Target, the F subunit of a bacterial vacuolar H+-transporting ATPase: MKFFAIGDETMVAGFNLVGVDGIVVEGADDALEALDKALNSKDVGIVIVSERIASQIQERIEEYTFTHTFPLIIEVPDRTGPVEGRTSIRDLVRSAVGFNV

Starting antibody Fv: VH: EVQLQQSGAELVRPGALVKLSCKASGFTFTDNFMHWVKQRPEQGLEWIGRINPKYGGTIYDPKFQGKASITADTSSNTAYLQLSSLTSEDTAVYYCAREGVDSLEGLLDYWGQGTSVTVSS VL: DIQMTQSPASLSVSVGETVTITCRASENINDFLAWYQQKQGKSPQLLVYAADNLADGVPSRFSGSGSGTQYSLKINSLQSEDFGNYYCQHGFILTPVTFGGGTKLEIK

Computed backbone of the complex, before any changes:
Amino acid sequence: MKFFAIGDETMVAGFNLVGVDGIVVEGADDALEALDKALNSKDVGIVIVSERIASQIQERIEEYTFTHTFPLIIEVPDRTGPVEGRTSIRDLVRSAVGFNV
Amino acid sequence: EVQLQQSGAELVRPGALVKLSCKASGFTFTDNFMHWVKQRPEQGLEWIGRINPKYGGTIYDPKFQGKASITADTSSNTAYLQLSSLTSEDTAVYYCAREGVDSLEGLLDYWGQGTSVTVSS
Amino acid sequence: DIQMTQSPASLSVSVGETVTITCRASENINDFLAWYQQKQGKSPQLLVYAADNLADGVPSRFSGSGSGTQYSLKINSLQSEDFGNYYCQHGFILTPVTFGGGTKLEIK
Repeated sequence: MKFFAIGDETMVAGFNLVGVDGIVVEGADDALEALDKALNSKDVGIVIVSERIASQIQERIEEYTFTHTFPLIIEVPDRTGPVEGRTSIRDLVRSAVGFNV
Repeated sequence: EVQLQQSGAELVRPGALVKLSCKASGFTFTDNFMHWVKQRPEQGLEWIGRINPKYGGTIYDPKFQGKASITADTSSNTAYLQLSSLTSEDTAVYYCAREGVDSLEGLLDYWGQGTSVTVSS
Repeated sequence: DIQMTQSPASLSVSVGETVTITCRASENINDFLAWYQQKQGKSPQLLVYAADNLADGVPSRFSGSGSGTQYSLKINSLQSEDFGNYYCQHGFILTPVTFGGGTKLEIK
């Protein structure tokens, strides 16, 4: 289990279809709890956060990324997902590690 | 060594209010969700709810909305369960339990010894 | 709402026998399933997490298995200290915890 998604229902449902676990969150409070839990899990290497949710918890994300290399946190548009045909898990990994498409 | 020390047995009257405590030691209290579980005599386990001591957020089973209130005091490393408007249905042993931090599954890896609450007229 | 159906509700067995307890989830729970043992008059103790991982100090005669909606706890060569109650539990980050109804394991 290497990926975990945090976002709205559509995003999470899309990632669930390709075997990526996730949690639907509504605002900053449940997003902070979800993020901290995912970042402490030994099974998660990449946390995918919708841009809307990420903007609400940006201070915590910045604090984490300045002090840690893994898990990686990547931010995606709220409607991003394999179901929509615009993003693959491979594309997300390339984006997170800085490889060109 | 992780320990959860719960307060002593309570004998209370119907309609009263009781507040149970669970003092944690051996780990960083704010890193772990704390759960409360009810067990009536000769019955199974019923999840009441949990608190995140770091942010104060709580989640309850709907059956306990309005009955239970979970709080935490990070200065004393203590979680609390308050039960209001007690009836005979509240006669039970109440456990606190710690949720482990290294998985996504809501694992209750350490349990307190339980607090017996008896509601009698 | 995820429902956990645990069976059997009770078993009467002899020391040395092998027993299997099952737990069925109302939907796929992705191996987010734990097993607990509660001996008479004691608090529950974790036996198995993530469907098939033994907790520290748990004897190897215990094993968990399953996937999707169906999970099992197996006890090989039952010992006298194994009698008591067993519960399955599902939990997933930030969502409510759900326990199975329990299985009472008694000496025949």

The site centres on a target helix bearing E33, D36 and K37, with strand residues F4 and I23 and a loop containing K42 nearby. Binder residues are marked VH or VL, and unmarked residues belong to the target. Numbering runs sequentially along each chain. All structures and binding effects here are computed predictions, not experimental findings.

## Trial 1

What consequence is VH Y55H + VL F92M predicted to have for binding?

Result: Binding becomes much weaker. VH Y55 lies against L32, E33 and D36 and hydrogen-bonds to D36, while VL F92 covers F4, G22 and I23. The variant has no reliable pose, and either lost contact surface could be responsible.

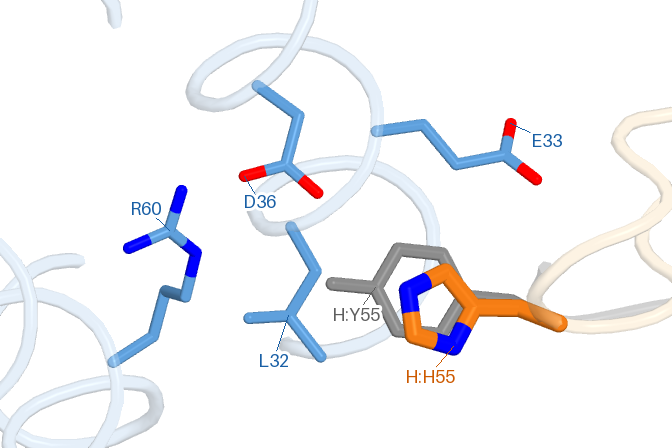
VH Y55H overlaid on the earlier pose near L32, E33, D36 and R60, with the old side chain gray, the new one orange and target residues blue. In every panel, a dashed line is a polar contact in that particular model; only those that persist from model to model count as bonds in the text.

## Trial 2

What is the predicted net effect of VH Y55R + VL L94S?

Result: A large loss, with no dependable pose. Arginine might suit the acidic helix, but it replaces the ring lying on L32. Serine also removes most of the side chain that VL L94 sets against E33 and A34.

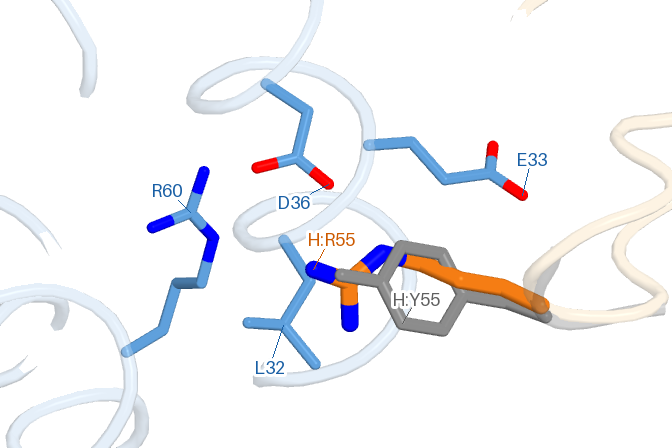
VH Y55R overlaid on the earlier pose near L32, E33 and D36.

## Trial 3

Briefly: VH N52D + VH D102N + VH L104F + VL F92L and predicted binding?

Result: They impair it severely. The original residues respectively hydrogen-bond to E33, pair with the K42 backbone, pack against F4, S41 and V44, and cover the target's strands. With four changes and an uncertain pose, no single cause stands out.

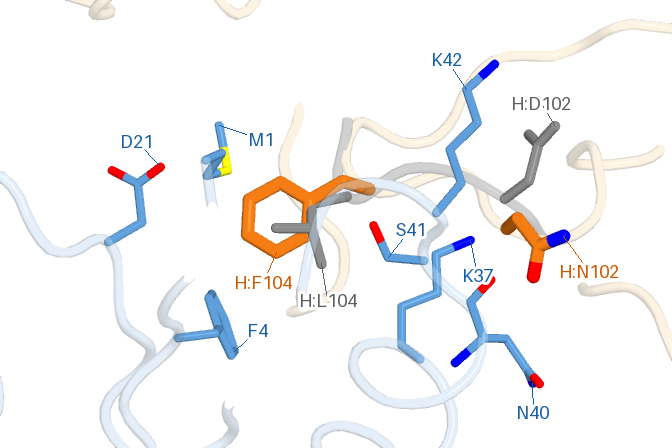
VH L104F and VH D102N overlaid on the earlier pose near F4, S41 and K42.

## Trial 4

Which direction does predicted binding move with VH V101D + VL F92G?

Result: Sharply downward, leaving no credible pose. VH V101 only grazes K37, N40 and S41, whereas glycine removes the whole VL F92 ring from the strands. The latter seems the likelier cause, though it is not isolated.

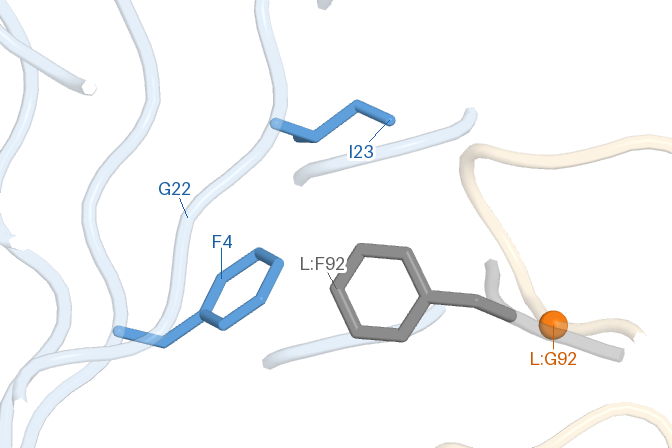
VL F92G overlaid on the earlier pose near F4, G22 and I23.

## Trial 5

Would you expect VL F32S to destabilise the complex?

Result: No, it is predicted to be stabilised, and this becomes the working design. VL F32 rests on D21, while serine makes no lasting contact. A hydrophobic ring may be a poor neighbour for that carboxylate. Elsewhere, VH F33 gains packing on E33 and VH L104 on K37, although the K42 backbone bond and contacts with V44 and A34 disappear.

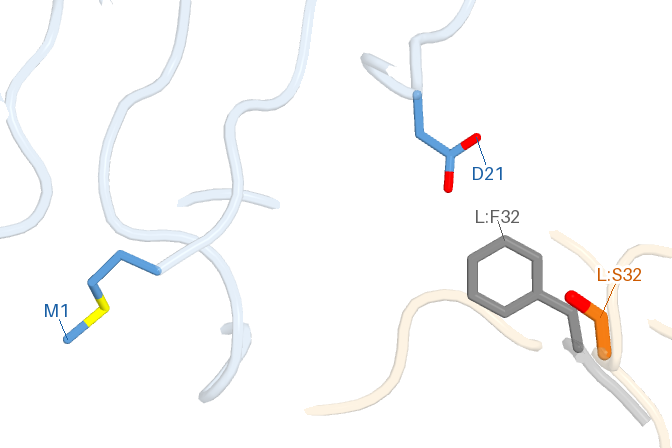
VL F32S near M1 and D21.

## Trial 6

What does VH K54N do to modelled binding?

Result: Binding becomes far weaker, and the pose is uncertain. VH K54 forms a salt bridge with D36 that neutral asparagine cannot make. That bridge apparently outweighs any repulsion from nearby R60.

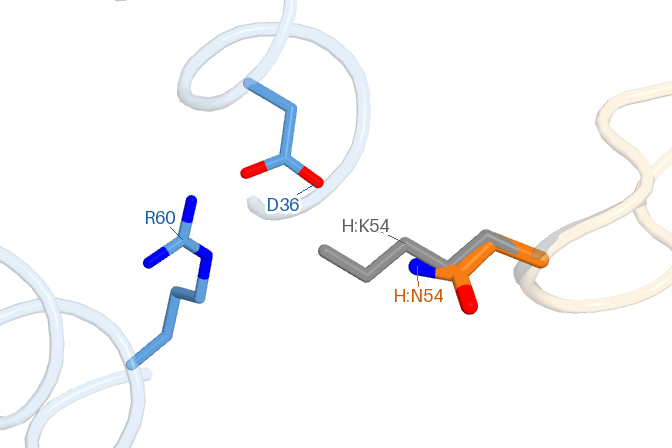
VH K54N overlaid on the earlier pose near D36 and R60.

## Trial 7

What is the predicted net effect of VH G100D + VH V101S?

Result: A gain, and both replacements are kept. VH 100 retains its backbone hydrogen bond to K37, and VH 101 remains at the fringe. VH D102 recovers its backbone bond with K42, while packing shifts elsewhere. Replacing flexible glycine may steady the loop, or serine may suit the polar edge better than valine.

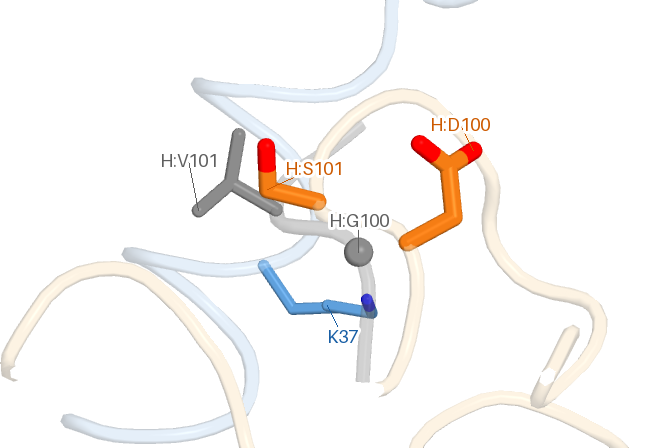
VH V101S and VH G100D near K37.

## Trial 8

Briefly: VH D100S and predicted binding?

Result: Essentially no effect, so the working design stands. Both residues bond to K37 through the backbone, which suggests the negative charge is dispensable here.

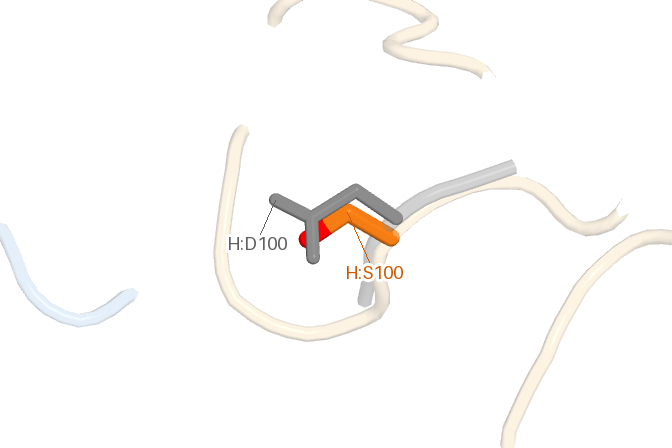
VH D100S, with no target residue close enough to draw.

## Trial 9

Which direction does predicted binding move with VH S103T?

Result: It stays about flat, and the replacement is set aside. Threonine keeps serine's backbone hydrogen bond to K37. New contacts elsewhere with D36 and S41, and a lost one with D30, bring no clear net change.

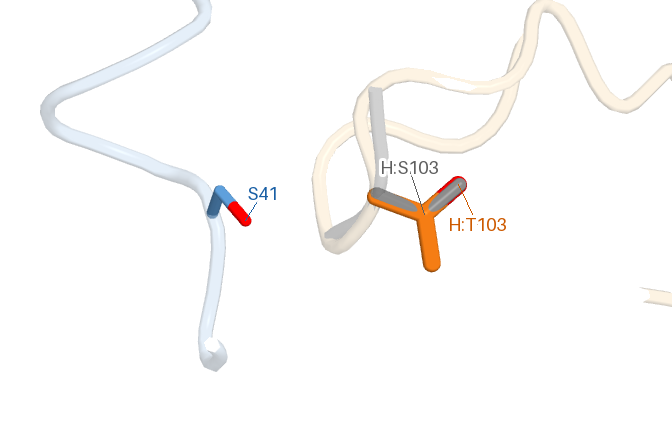
VH S103T near S41.

## Trial 10

Would you expect VH S101Q to destabilise the complex?

Result: Yes, it is predicted to be less stable, so serine stays. Both side chains merely brush K37, N40 and S41. VH D102 gains a backbone bond to S41 and VL L94 loses touch with D30, but the contacts do not clearly explain the decline.

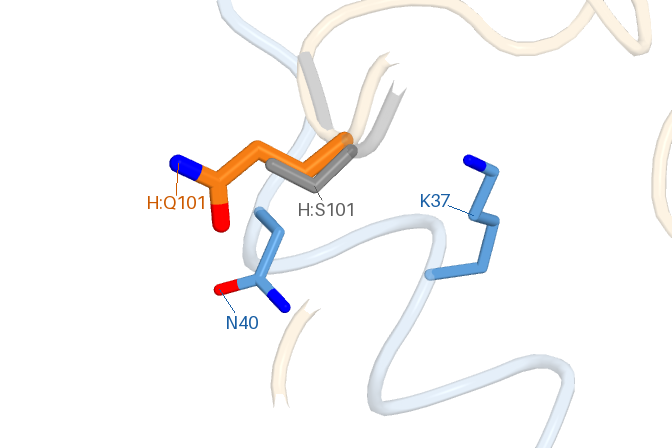
VH S101Q near K37 and N40.

## Trial 11

What consequence does VL F92L have for predicted binding?

Result: Binding becomes much weaker, with no trustworthy pose. This time the VL F92 replacement stands alone. Leucine is also hydrophobic, so the contact with F4 probably needs the breadth or flatness of an aromatic ring.

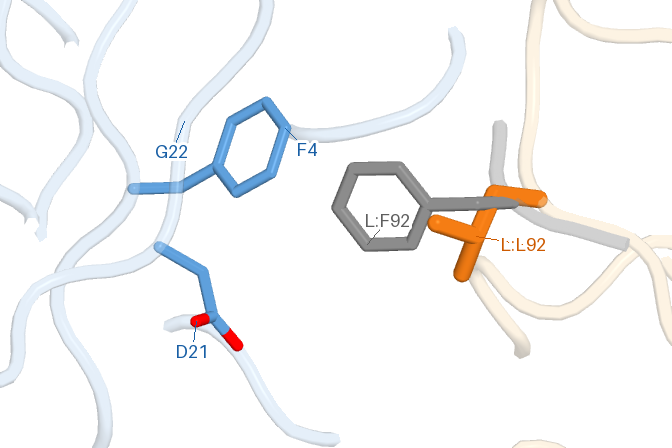
VL F92L near F4, D21 and G22.

## Trial 12

What is the predicted net effect of VH G57S + VH D100A?

Result: A gain, and the pair enters the working design. VH G57 hardly reaches E33, but serine hydrogen-bonds to it, while alanine preserves the backbone bond to K37. The new bond is a plausible contributor, although VH R50 loses its salt bridge with E33 and neither replacement is tested alone.

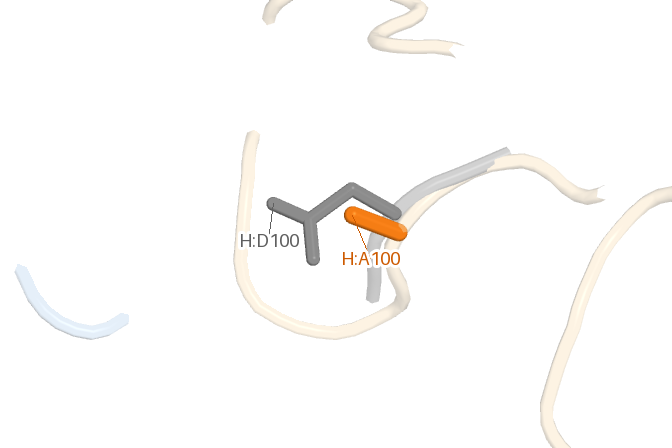
VH D100A, with no target residue near enough to show.

## Trial 13

Briefly: VH N52D + VL N30L and modelled binding?

Result: They impair it greatly, and the pose is unresolved. VH N52 hydrogen-bonds to E33, so aspartate would put a negative charge where a donor was. Leucine at VL 30 would also bring a hydrophobic group near D21, which the asparagine only skims.

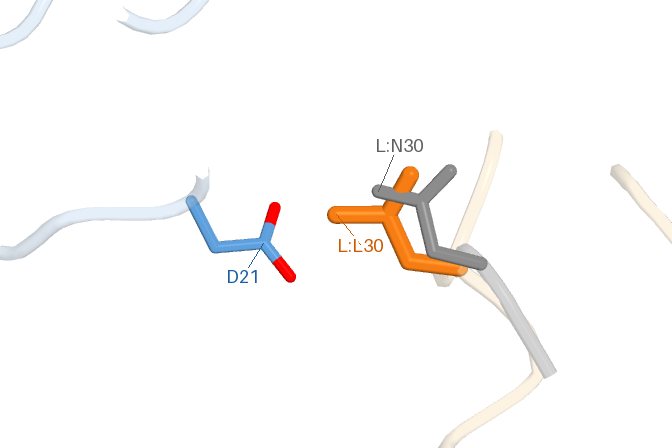
VL N30L overlaid on the earlier pose near D21.

## Trial 14

Which direction does predicted binding move with VH F33P + VH E99N + VH D102G + VL L94I?

Result: Steeply downward, without a reliable pose. K37 stands to lose both its packing against VH F33 and its salt bridge with VH E99. Glycine may loosen the loop at K42, and VL 94 changes shape against I23, E33 and A34. These effects cannot be separated.

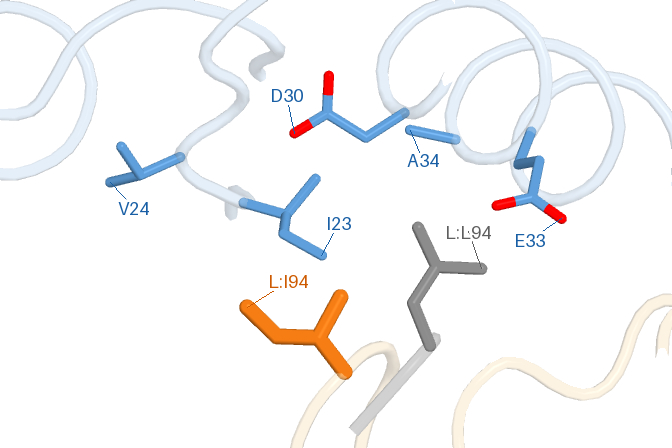
VL L94I overlaid on the earlier pose near I23, E33 and A34.

## Trial 15

Would you expect VH F33W + VL F92Y to destabilise the complex?

Result: No, predicted stability stays about the same, and neither is kept. Tryptophan still packs on K37. Tyrosine retains F4, reaches I23 and hydrogen-bonds to the G22 backbone, and the VH R50 bridge returns. Aromatic swaps appear tolerated, but the added contacts yield no clear benefit.

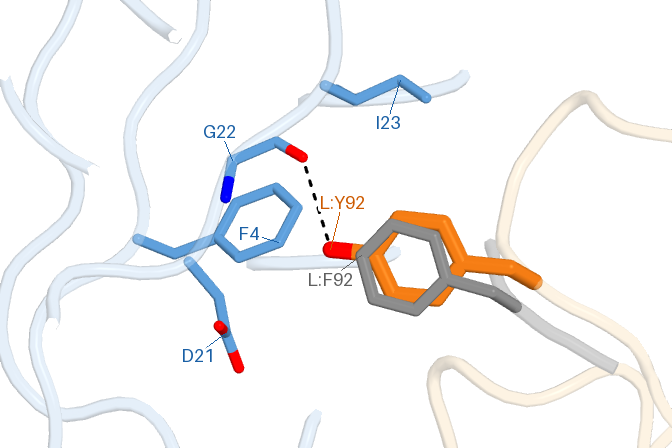
VL F92Y near F4, G22 and I23.

## Trial 16

What does VH S101R + VH D102K do to predicted binding?

Result: Binding becomes far weaker, with no convincing pose. VH S101 sits at the edge of K37 and N40, and VH D102 packs and pairs backbones with K42. Two new positive charges beside these target lysines probably cause repulsion.

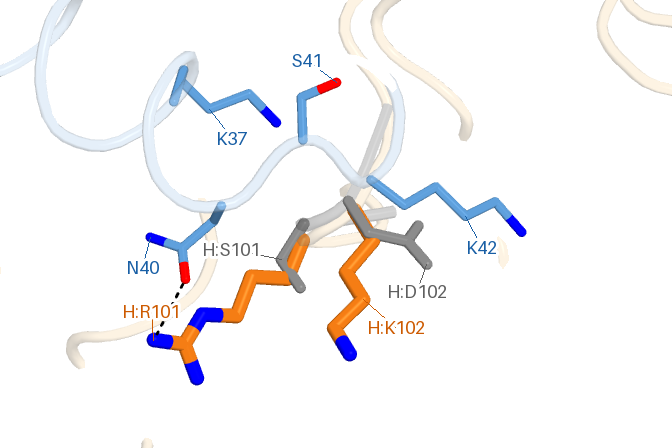
VH D102K and VH S101R overlaid on the earlier pose near K37, N40 and K42.

## Trial 17

What is the predicted net effect of VH N52D + VH S57K?

Result: A large loss. Both hydrogen bonds to E33 vanish, and VH D52 places a like charge beside it. A new salt bridge from VH K57 to D30 and the restored VH R50 bridge apparently fail to compensate.

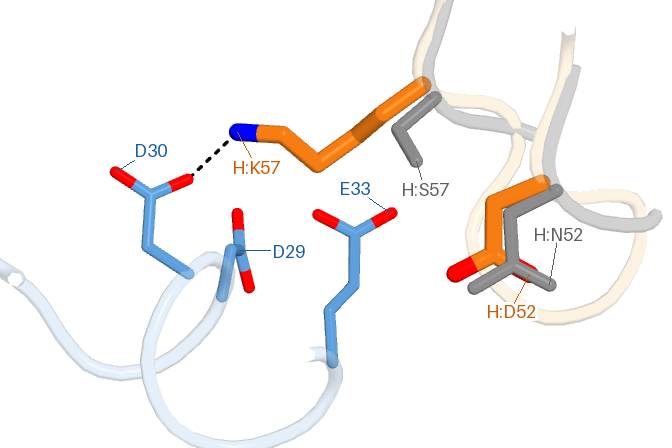
VH S57K and VH N52D near D29, D30 and E33.

## Trial 18

Briefly: VH S57T + VH S103T + VL I93V + VL L94I and predicted binding?

Result: They improve it, and all four are kept. VH T57 preserves the E33 hydrogen bond and adds packing on D29, while VH T103 keeps its backbone bond to K37. VL V93 still touches F4, I23, A34 and K37, VL I94 extends to D30, and the VH R50 bridge reforms. These β-branched residues may fit more snugly, though none can be credited alone.

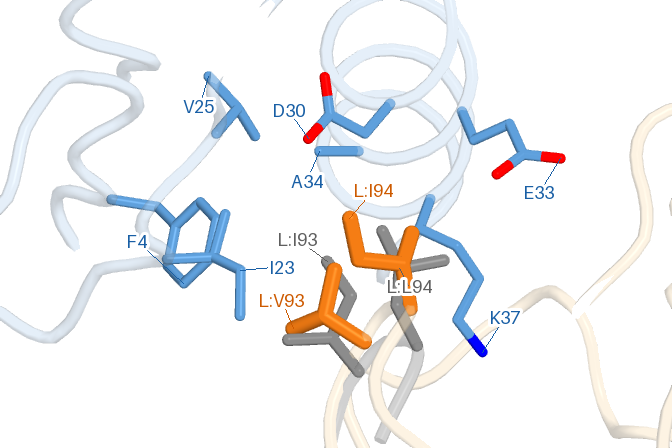
VL I93V and VL L94I near F4, I23, D30, E33, A34 and K37.

## What the target wants

The best design carries VH G57T + VH G100A + VH V101S + VH S103T + VL F32S + VL I93V + VL L94I. It has a confidently modelled interface and is predicted to bind far better than the start.

Final sequence: VH: EVQLQQSGAELVRPGALVKLSCKASGFTFTDNFMHWVKQRPEQGLEWIGRINPKYGTTIYDPKFQGKASITADTSSNTAYLQLSSLTSEDTAVYYCAREASDTLEGLLDYWGQGTSVTVSS VL: DIQMTQSPASLSVSVGETVTITCRASENINDSLAWYQQKQGKSPQLLVYAADNLADGVPSRFSGSGSGTQYSLKINSLQSEDFGNYYCQHGFVITPVTFGGGTKLEIK

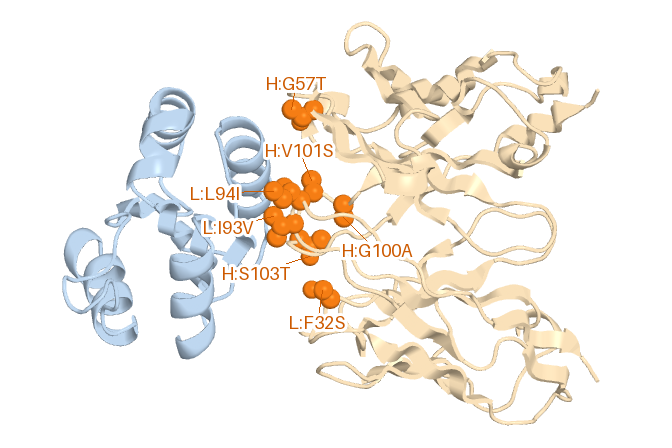
The final complex, with the target pale blue, the binder pale orange and side chains that differ from the start as orange spheres.

On the acidic helix, the predictions favor positive partners and hydrogen-bond donors. VH R50, VH N52 and a small hydroxyl side chain at VH 57 serve E33, while VH K54 and VH Y55 serve D36. K37 takes an aromatic at VH 33, a salt bridge from VH E99 and backbone bonds from VH 100, 103 and 105. VH D102 pairs with the K42 backbone.

Around F4, I23 and A34, they favor hydrophobic packing: an aromatic at VL 92, and aliphatic side chains at VL 93, VL 94 and VH 104. At the margins, serine fares better than phenylalanine at VL 32 and better than glutamine at VH 101.

The predictions argue against losing the VH K54 charge or the VL 92 ring. On evidence from combined replacements, they also disfavor aspartate at VH 52 and positive charges at VH 101 and 102.